The surface this binder covers is a mostly helical stretch of the antibiotic biosynthesis monooxygenase from Mycolicibacterium hodleri, together with a loop near the target's N terminus. The binder is a 78-residue miniprotein with two helices.

Target sequence: MSTMPGTAPITVINVFAVAAEHAENFQRMWTQCLEILRTATGFVDSHLHSSLDPTVRFRFVNVAHWDTEAHWHFAVNLPELVALIATVPYEQNPASYGVAAGWPPPNS

Starting binder: DDDEELEELWRLFIEFQKAFRRFVKKAVRRYLRSGDGEDSEEIRELLARVMKRYRRYLRRVARRFERALERRERRRRR

Folding the sequences together gives this model.
Amino acid sequence: MSTMPGTAPITVINVFAVAAEHAENFQRMWTQCLEILRTATGFVDSHLHSSLDPTVRFRFVNVAHWDTEAHWHFAVNLPELVALIATVPYEQNPASYGVAAGWPPPNS
Amino acid sequence: DDDEELEELWRLFIEFQKAFRRFVKKAVRRYLRSGDGEDSEEIRELLARVMKRYRRYLRRVARRFERALERRERRRRR
């Protein structure tokens, strides 16, 4: 059940099970998505990580940072992005995270 | 009250965006399957109309949320 979002910065993580034969097409699609997202209000940065082990299930992991959860939600619902994602078969199950623990300890 | 109105607006946005994404996904996939025909043209025109109206809606909702969040932050300052 969705609740009203807070104003704290968030981390968005998305994992992709992409076969090797589709990896190049996937990266092209991701780059197109980035061109839309990087101009959106509240965008901080986004990095697509490629697996160094070719046998893993999740070939790509995207880690992105946004000023707030609301900014992220508005950006991923831009009509241009929704239409672009609809043209490809890659599963899109991103979620937002805050830091729960870490070293150095998270700031208060 | 502003906080109750904002929470309801957020709830409505979340539900509406789910429906919007489902609609666009189905429409685009049908367009890609149909090839070049009258059905393809009708789907494309419908998508353009829906996308234009949704873009306008999204801008209004985003602006309202940004103002409300700024007001909440100001109330927390001393």

Nothing here is measured in a lab: every structure and every effect on binding is a computed prediction. Each mutant is made from the current lead, the best binder so far, and compared with it. The first lead is the starting design, which has no reliable placement on the target.

Does pairing F20E with V24A tend to improve or spoil binding?

Prediction: It tends to spoil it. Helix 1 trades an aromatic ring for a negative charge and a valine for a smaller alanine. Losing hydrophobic surface may hurt, but neither design docks convincingly, and the two mutations cannot be judged separately.

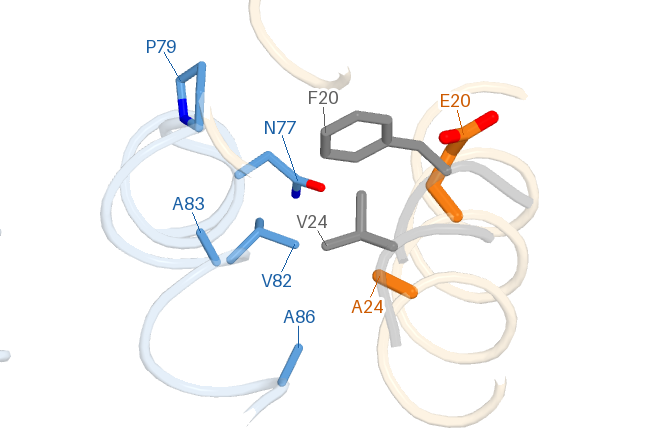
F20E and V24A near target N77, P79, V82, A83 and A86, with old side chains gray, new ones orange and target residues blue. Dashes in these pictures mark polar contacts in a single prediction; the text goes by what most predictions agree on, which may be fewer bonds.

How does F65L fare against the current lead?

Prediction: It fares worse. Leucine keeps this helix 2 position hydrophobic but gives up the ring. That suggests aromatic bulk is useful here, though there is no dependable pose to show why.

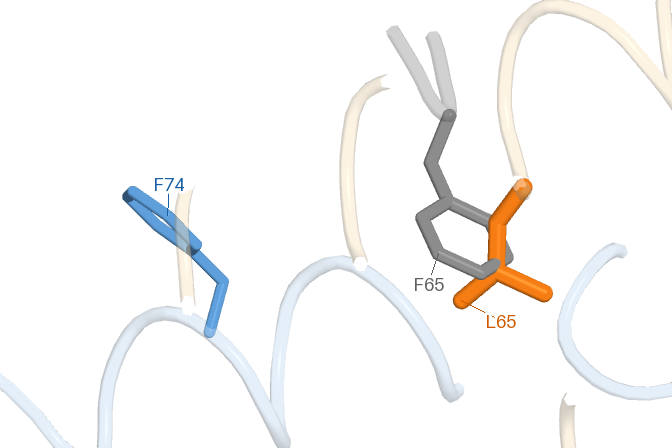
F65L beside target F74.

What does R29K mean for binding?

Prediction: Essentially unaltered binding. One long, positive side chain replaces another on helix 1, and the binder's placement stays uncertain. The starting design remains the lead.

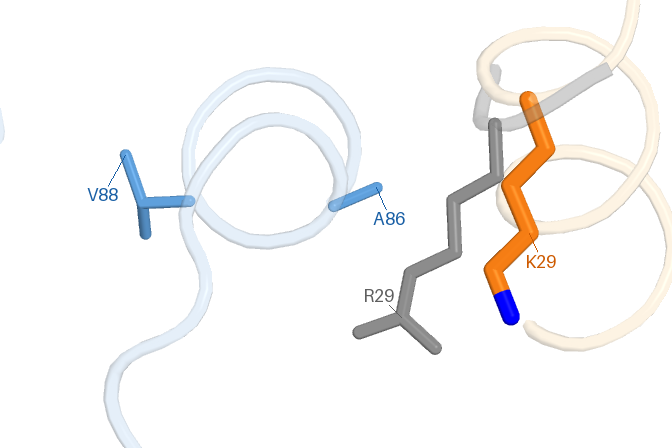
R29K with target A86 and V88.

Does E66F raise, lower or preserve binding?

Prediction: It raises it greatly. With glutamate at this helix 2 position the binder has no settled pose, whereas phenylalanine nestles against target A70, H71 and F74. A methyl group and two rings probably make far better company for an aromatic side chain than for a carboxylate, which is costly to pull out of water. E66F is carried forward.

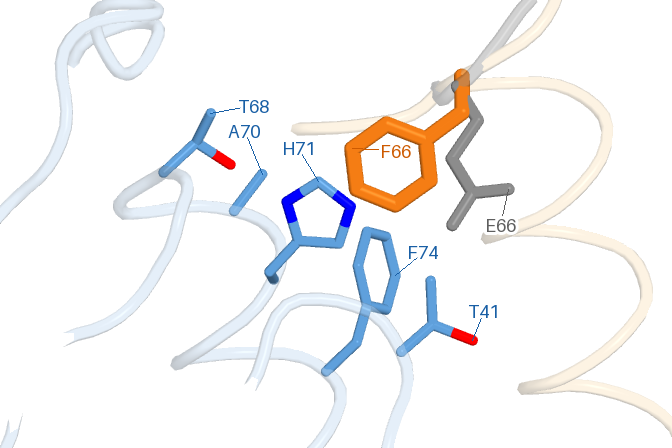
E66F among target T41, T68, A70, H71 and F74.

Is Q17A likely to improve binding or spoil it?

Prediction: It is likely to improve it. Glutamine and alanine both rest against target N77 from helix 1, but in the mutant, binder Y54 gains a hydrogen bond to that residue's backbone. The shorter side chain may let the helices settle more comfortably around the asparagine. Q17A joins the lead.

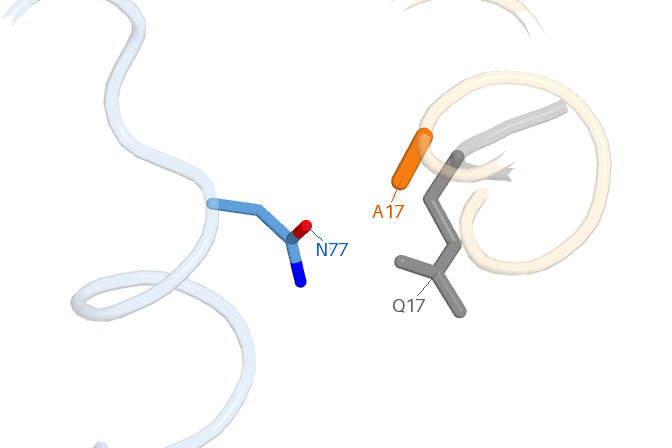
Q17A beside target N77.

How does Y54H compare with the current lead?

Prediction: It fares far worse. The tyrosine on helix 2 lies against target P79 as well as bonding to the backbone of target N77. With histidine, the binder can no longer be placed reliably. A smaller, more polar ring is plausibly a poor cover for proline's nonpolar face.

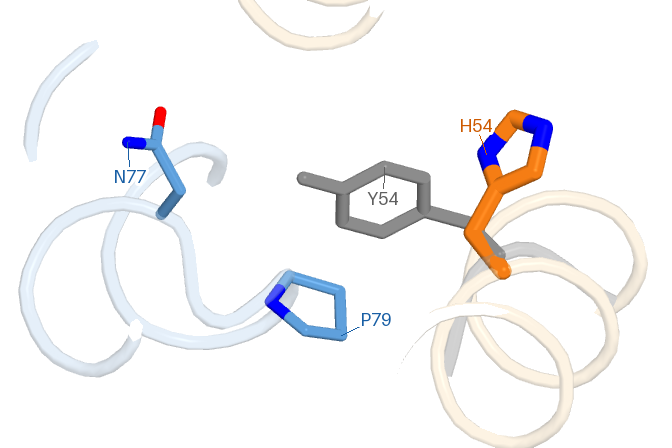
Y54H, laid onto the earlier design's pose, with target N77 and P79.

What is the consequence of R21V for binding?

Prediction: Sharply reduced binding. Arginine reaches from helix 1 to hydrogen-bond with target N77 and lean on target V82, while the valine mutant has no convincing pose. Short, branched and nonpolar, valine cannot supply that side-chain bond, and it may also suit the helix less well.

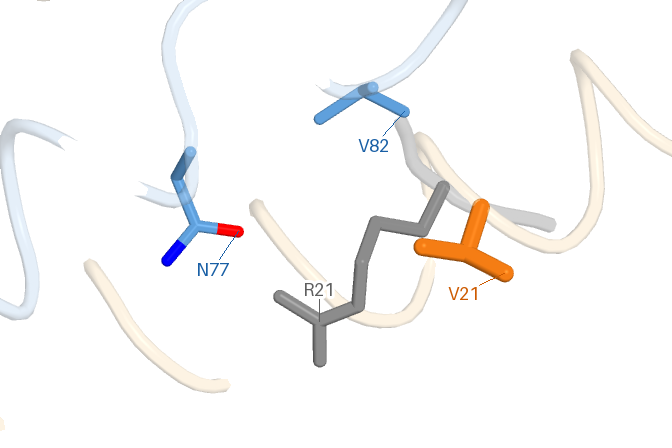
R21V, overlaid on the earlier design's pose, with target N77 and V82.

Do A17G and K18F together raise, lower or preserve binding?

Prediction: They lower it. Glycine only grazes target N77, where alanine sits snugly, and binder Y54 loses its hydrogen bond there. Next door on helix 1, neither lysine nor phenylalanine makes lasting contact. Glycine is the likelier culprit, since it removes packing and tends to loosen helices, but it is not tested alone.

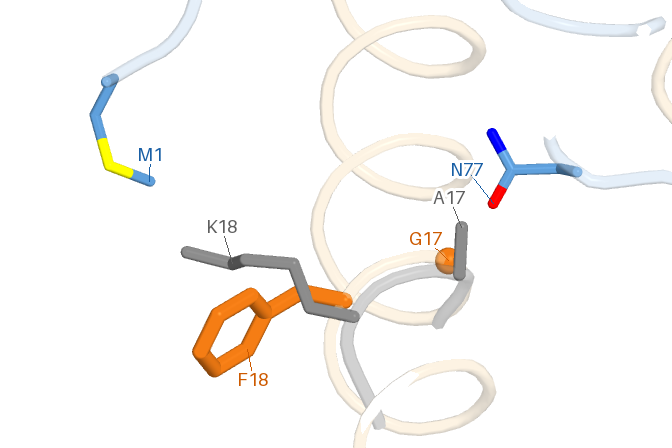
A17G and K18F with target M1 and N77.

Does combining L32K and L58H tend to help or harm binding?

Prediction: It tends to help. On helix 1, L32 has no consistent partner, but lysine hydrogen-bonds to the backbone of target T87. On helix 2, histidine keeps leucine's contacts with target F74 and L78 and adds a hydrogen bond to the backbone of target F74. Binder V24 loses its contact with target A83, a cost the new bonds may outweigh. Either mutation or both could be responsible, and both enter the lead.

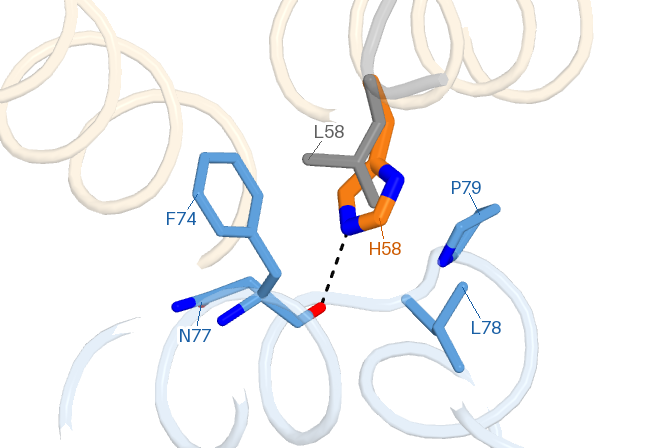
L58H among target F74, N77, L78 and P79.

How does the mutant carrying F20G and E73D fare?

Prediction: It fares worse. Binder F20 covers target P79 and V82, and glycine keeps neither contact. On helix 2, binder E73 merely brushes target T7, and aspartate has no steady partner. Other contacts shift: binder V24 and V28 pick up target A83, V28 leaves target T87, and binder K32 touches that threonine without its hydrogen bond. The missing ring probably matters most, though the pair leaves that unproven.

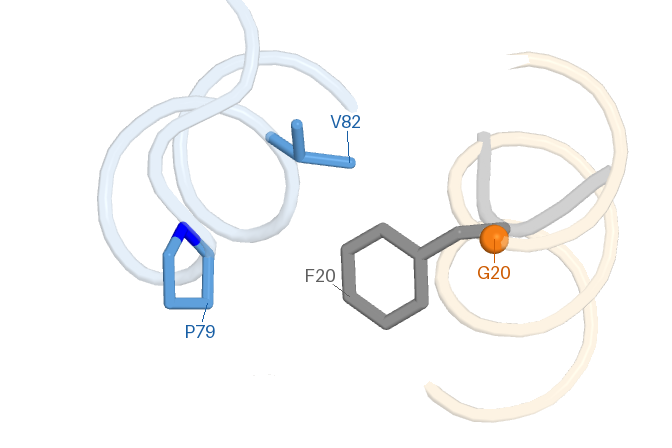
F20G opposite target P79 and V82.

What do F13E and F65R together do to binding?

Prediction: Greatly reduced binding. In the lead, F13 on helix 1 meets target H73, F74 and N77, while F65 on helix 2 meets target M4, A70 and F74. With both replaced, no trustworthy pose remains. Putting two charges around target F74 likely disrupts a hydrophobic cluster, although each mutation's share is unknown.

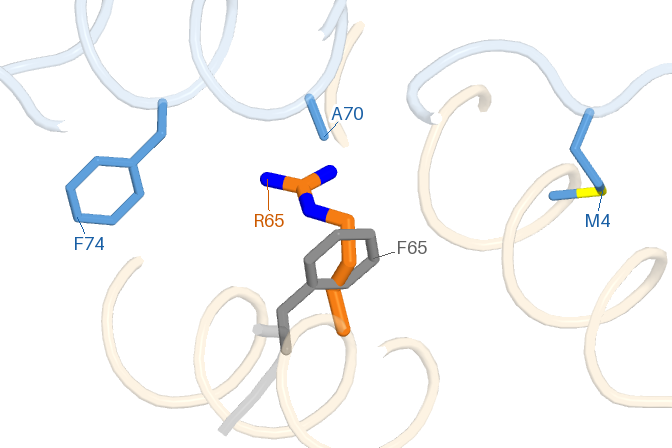
F65R with target M4, A70 and F74.

Does F13K strengthen, weaken or preserve binding?

Prediction: It weakens it. Lysine still lies along target H73 and F74 but loses the contact with target N77. Binder R21 gains a hydrogen bond to the backbone of target V76, and binder H58 now touches target N77, yet these do not compensate. A flexible, charged chain seems an incomplete substitute for a flat ring.

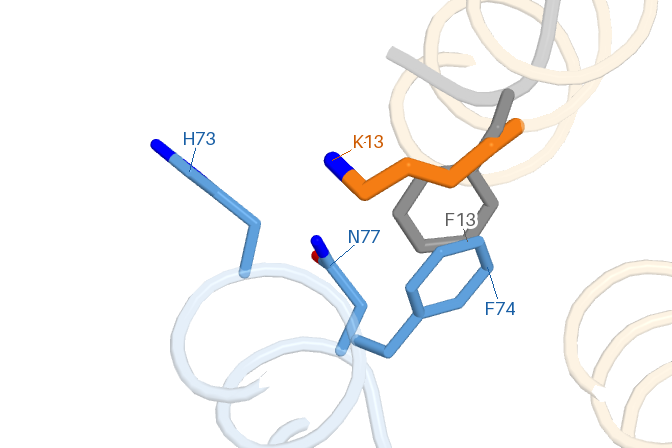
F13K beside target H73, F74 and N77.

Do F13W and V28W tend to improve or spoil binding?

Prediction: They seem to do neither. On helix 1, W13 keeps target F74 and N77 but lets go of target H73, and W28 touches target A86 and T87 just as valine does. Binder R11, M51 and H58 gain contacts with target S2, V82 and N77, respectively. Meanwhile, binder A17 and F20 lose theirs with target N77 and P79, and binder K32 loses its hydrogen bond. Gains and losses may cancel, and neither mutation is kept.

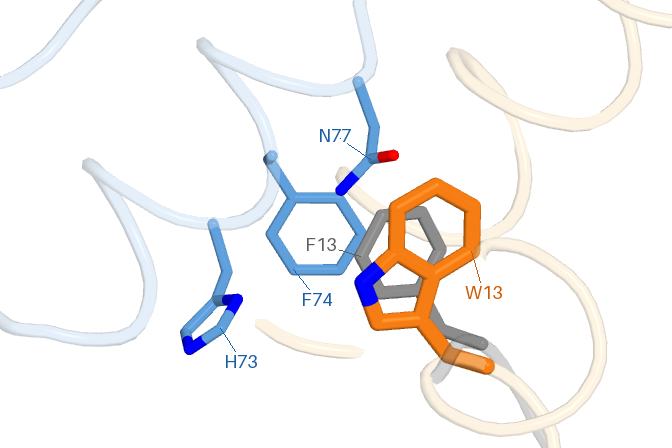
F13W beside target H73, F74 and N77.

How does Y54F measure up to the current lead?

Prediction: It fares about equally. Removing the hydroxyl removes the hydrogen bond to the backbone of target N77, while the ring stays on target P79. Taken with Y54H, this suggests that the hydrophobic ring matters more than the bond. The lead keeps its tyrosine.

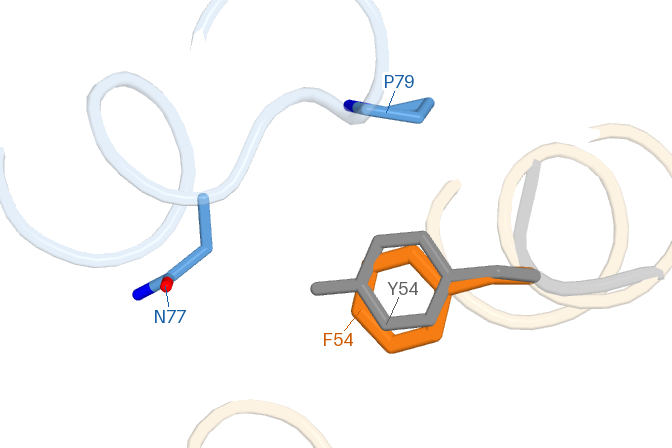
Y54F with target N77 and P79.

What effect does V24I have on binding?

Prediction: Much the same binding. Both side chains reach target V82 from helix 1, and isoleucine's extra carbon finds no new partner. There appears to be room for it but no reward, so valine stays.

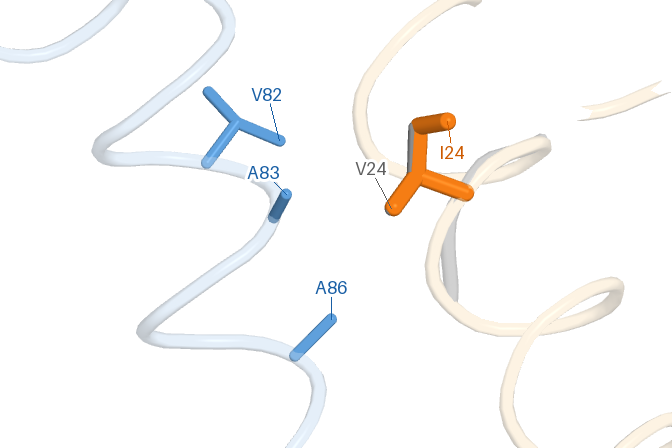
V24I near target V82, A83 and A86.

Does F65Y raise, lower or preserve binding?

Prediction: It preserves it. Tyrosine holds on to target A70 and F74, though the contact with target M4 goes. Since leucine does worse here in the starting design, the shared aromatic ring is probably what counts. The mutation is not adopted.

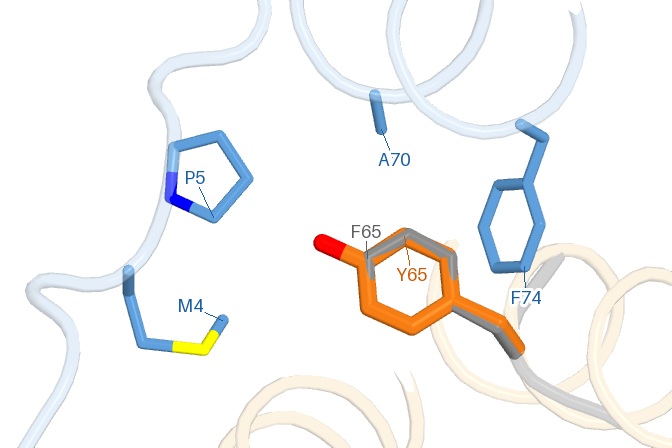
F65Y among target M4, P5, A70 and F74.

The best design overall carries Q17A, L32K, L58H and E66F. It has a confidently modelled interface and is predicted to bind far better than the start.

Final binder: DDDEELEELWRLFIEFAKAFRRFVKKAVRRYKRSGDGEDSEEIRELLARVMKRYRRYHRRVARRFFRALERRERRRRR

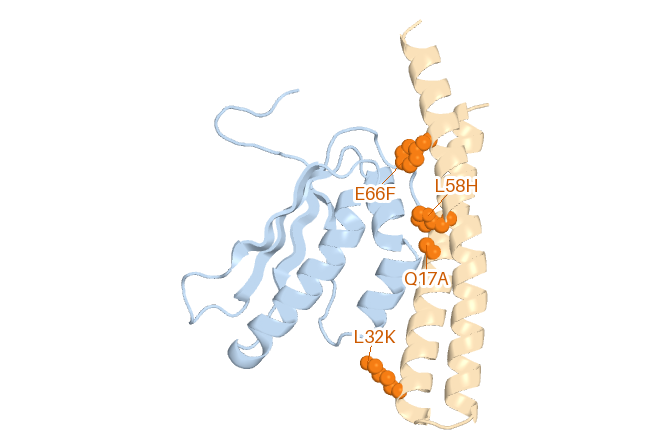
The whole final complex, with the target pale blue, the binder pale orange and side chains that differ from the start as orange spheres.

So what does this target want from a binder? Above all, the predictions favor a hydrophobic, aromatic collar around target F74 and its neighbors A70, H71 and H73. Binder F66 brings the largest gain, alongside F13 and a phenylalanine or tyrosine at 65. Binder W10, V61 and A62 complete the collar, and W10 also reaches the target's N-terminal loop, though these three go untested.

Around target N77, P79 and V82, the predictions favor a binder with a small alanine at 17, a long, hydrogen-bonding arginine at 21, hydrophobic rings at 20 and 54, and valine or isoleucine at 24. Binder K32 and H58, favored as a pair, add hydrogen bonds to the target's backbone.

The changes to avoid, by the same predictions, are charges in place of the rings around target F74, histidine at binder position 54, valine at 21, and probably glycine on the contact face. Extra bulk at 24, or at 13 and 28 together, is tolerated but brings no predicted gain.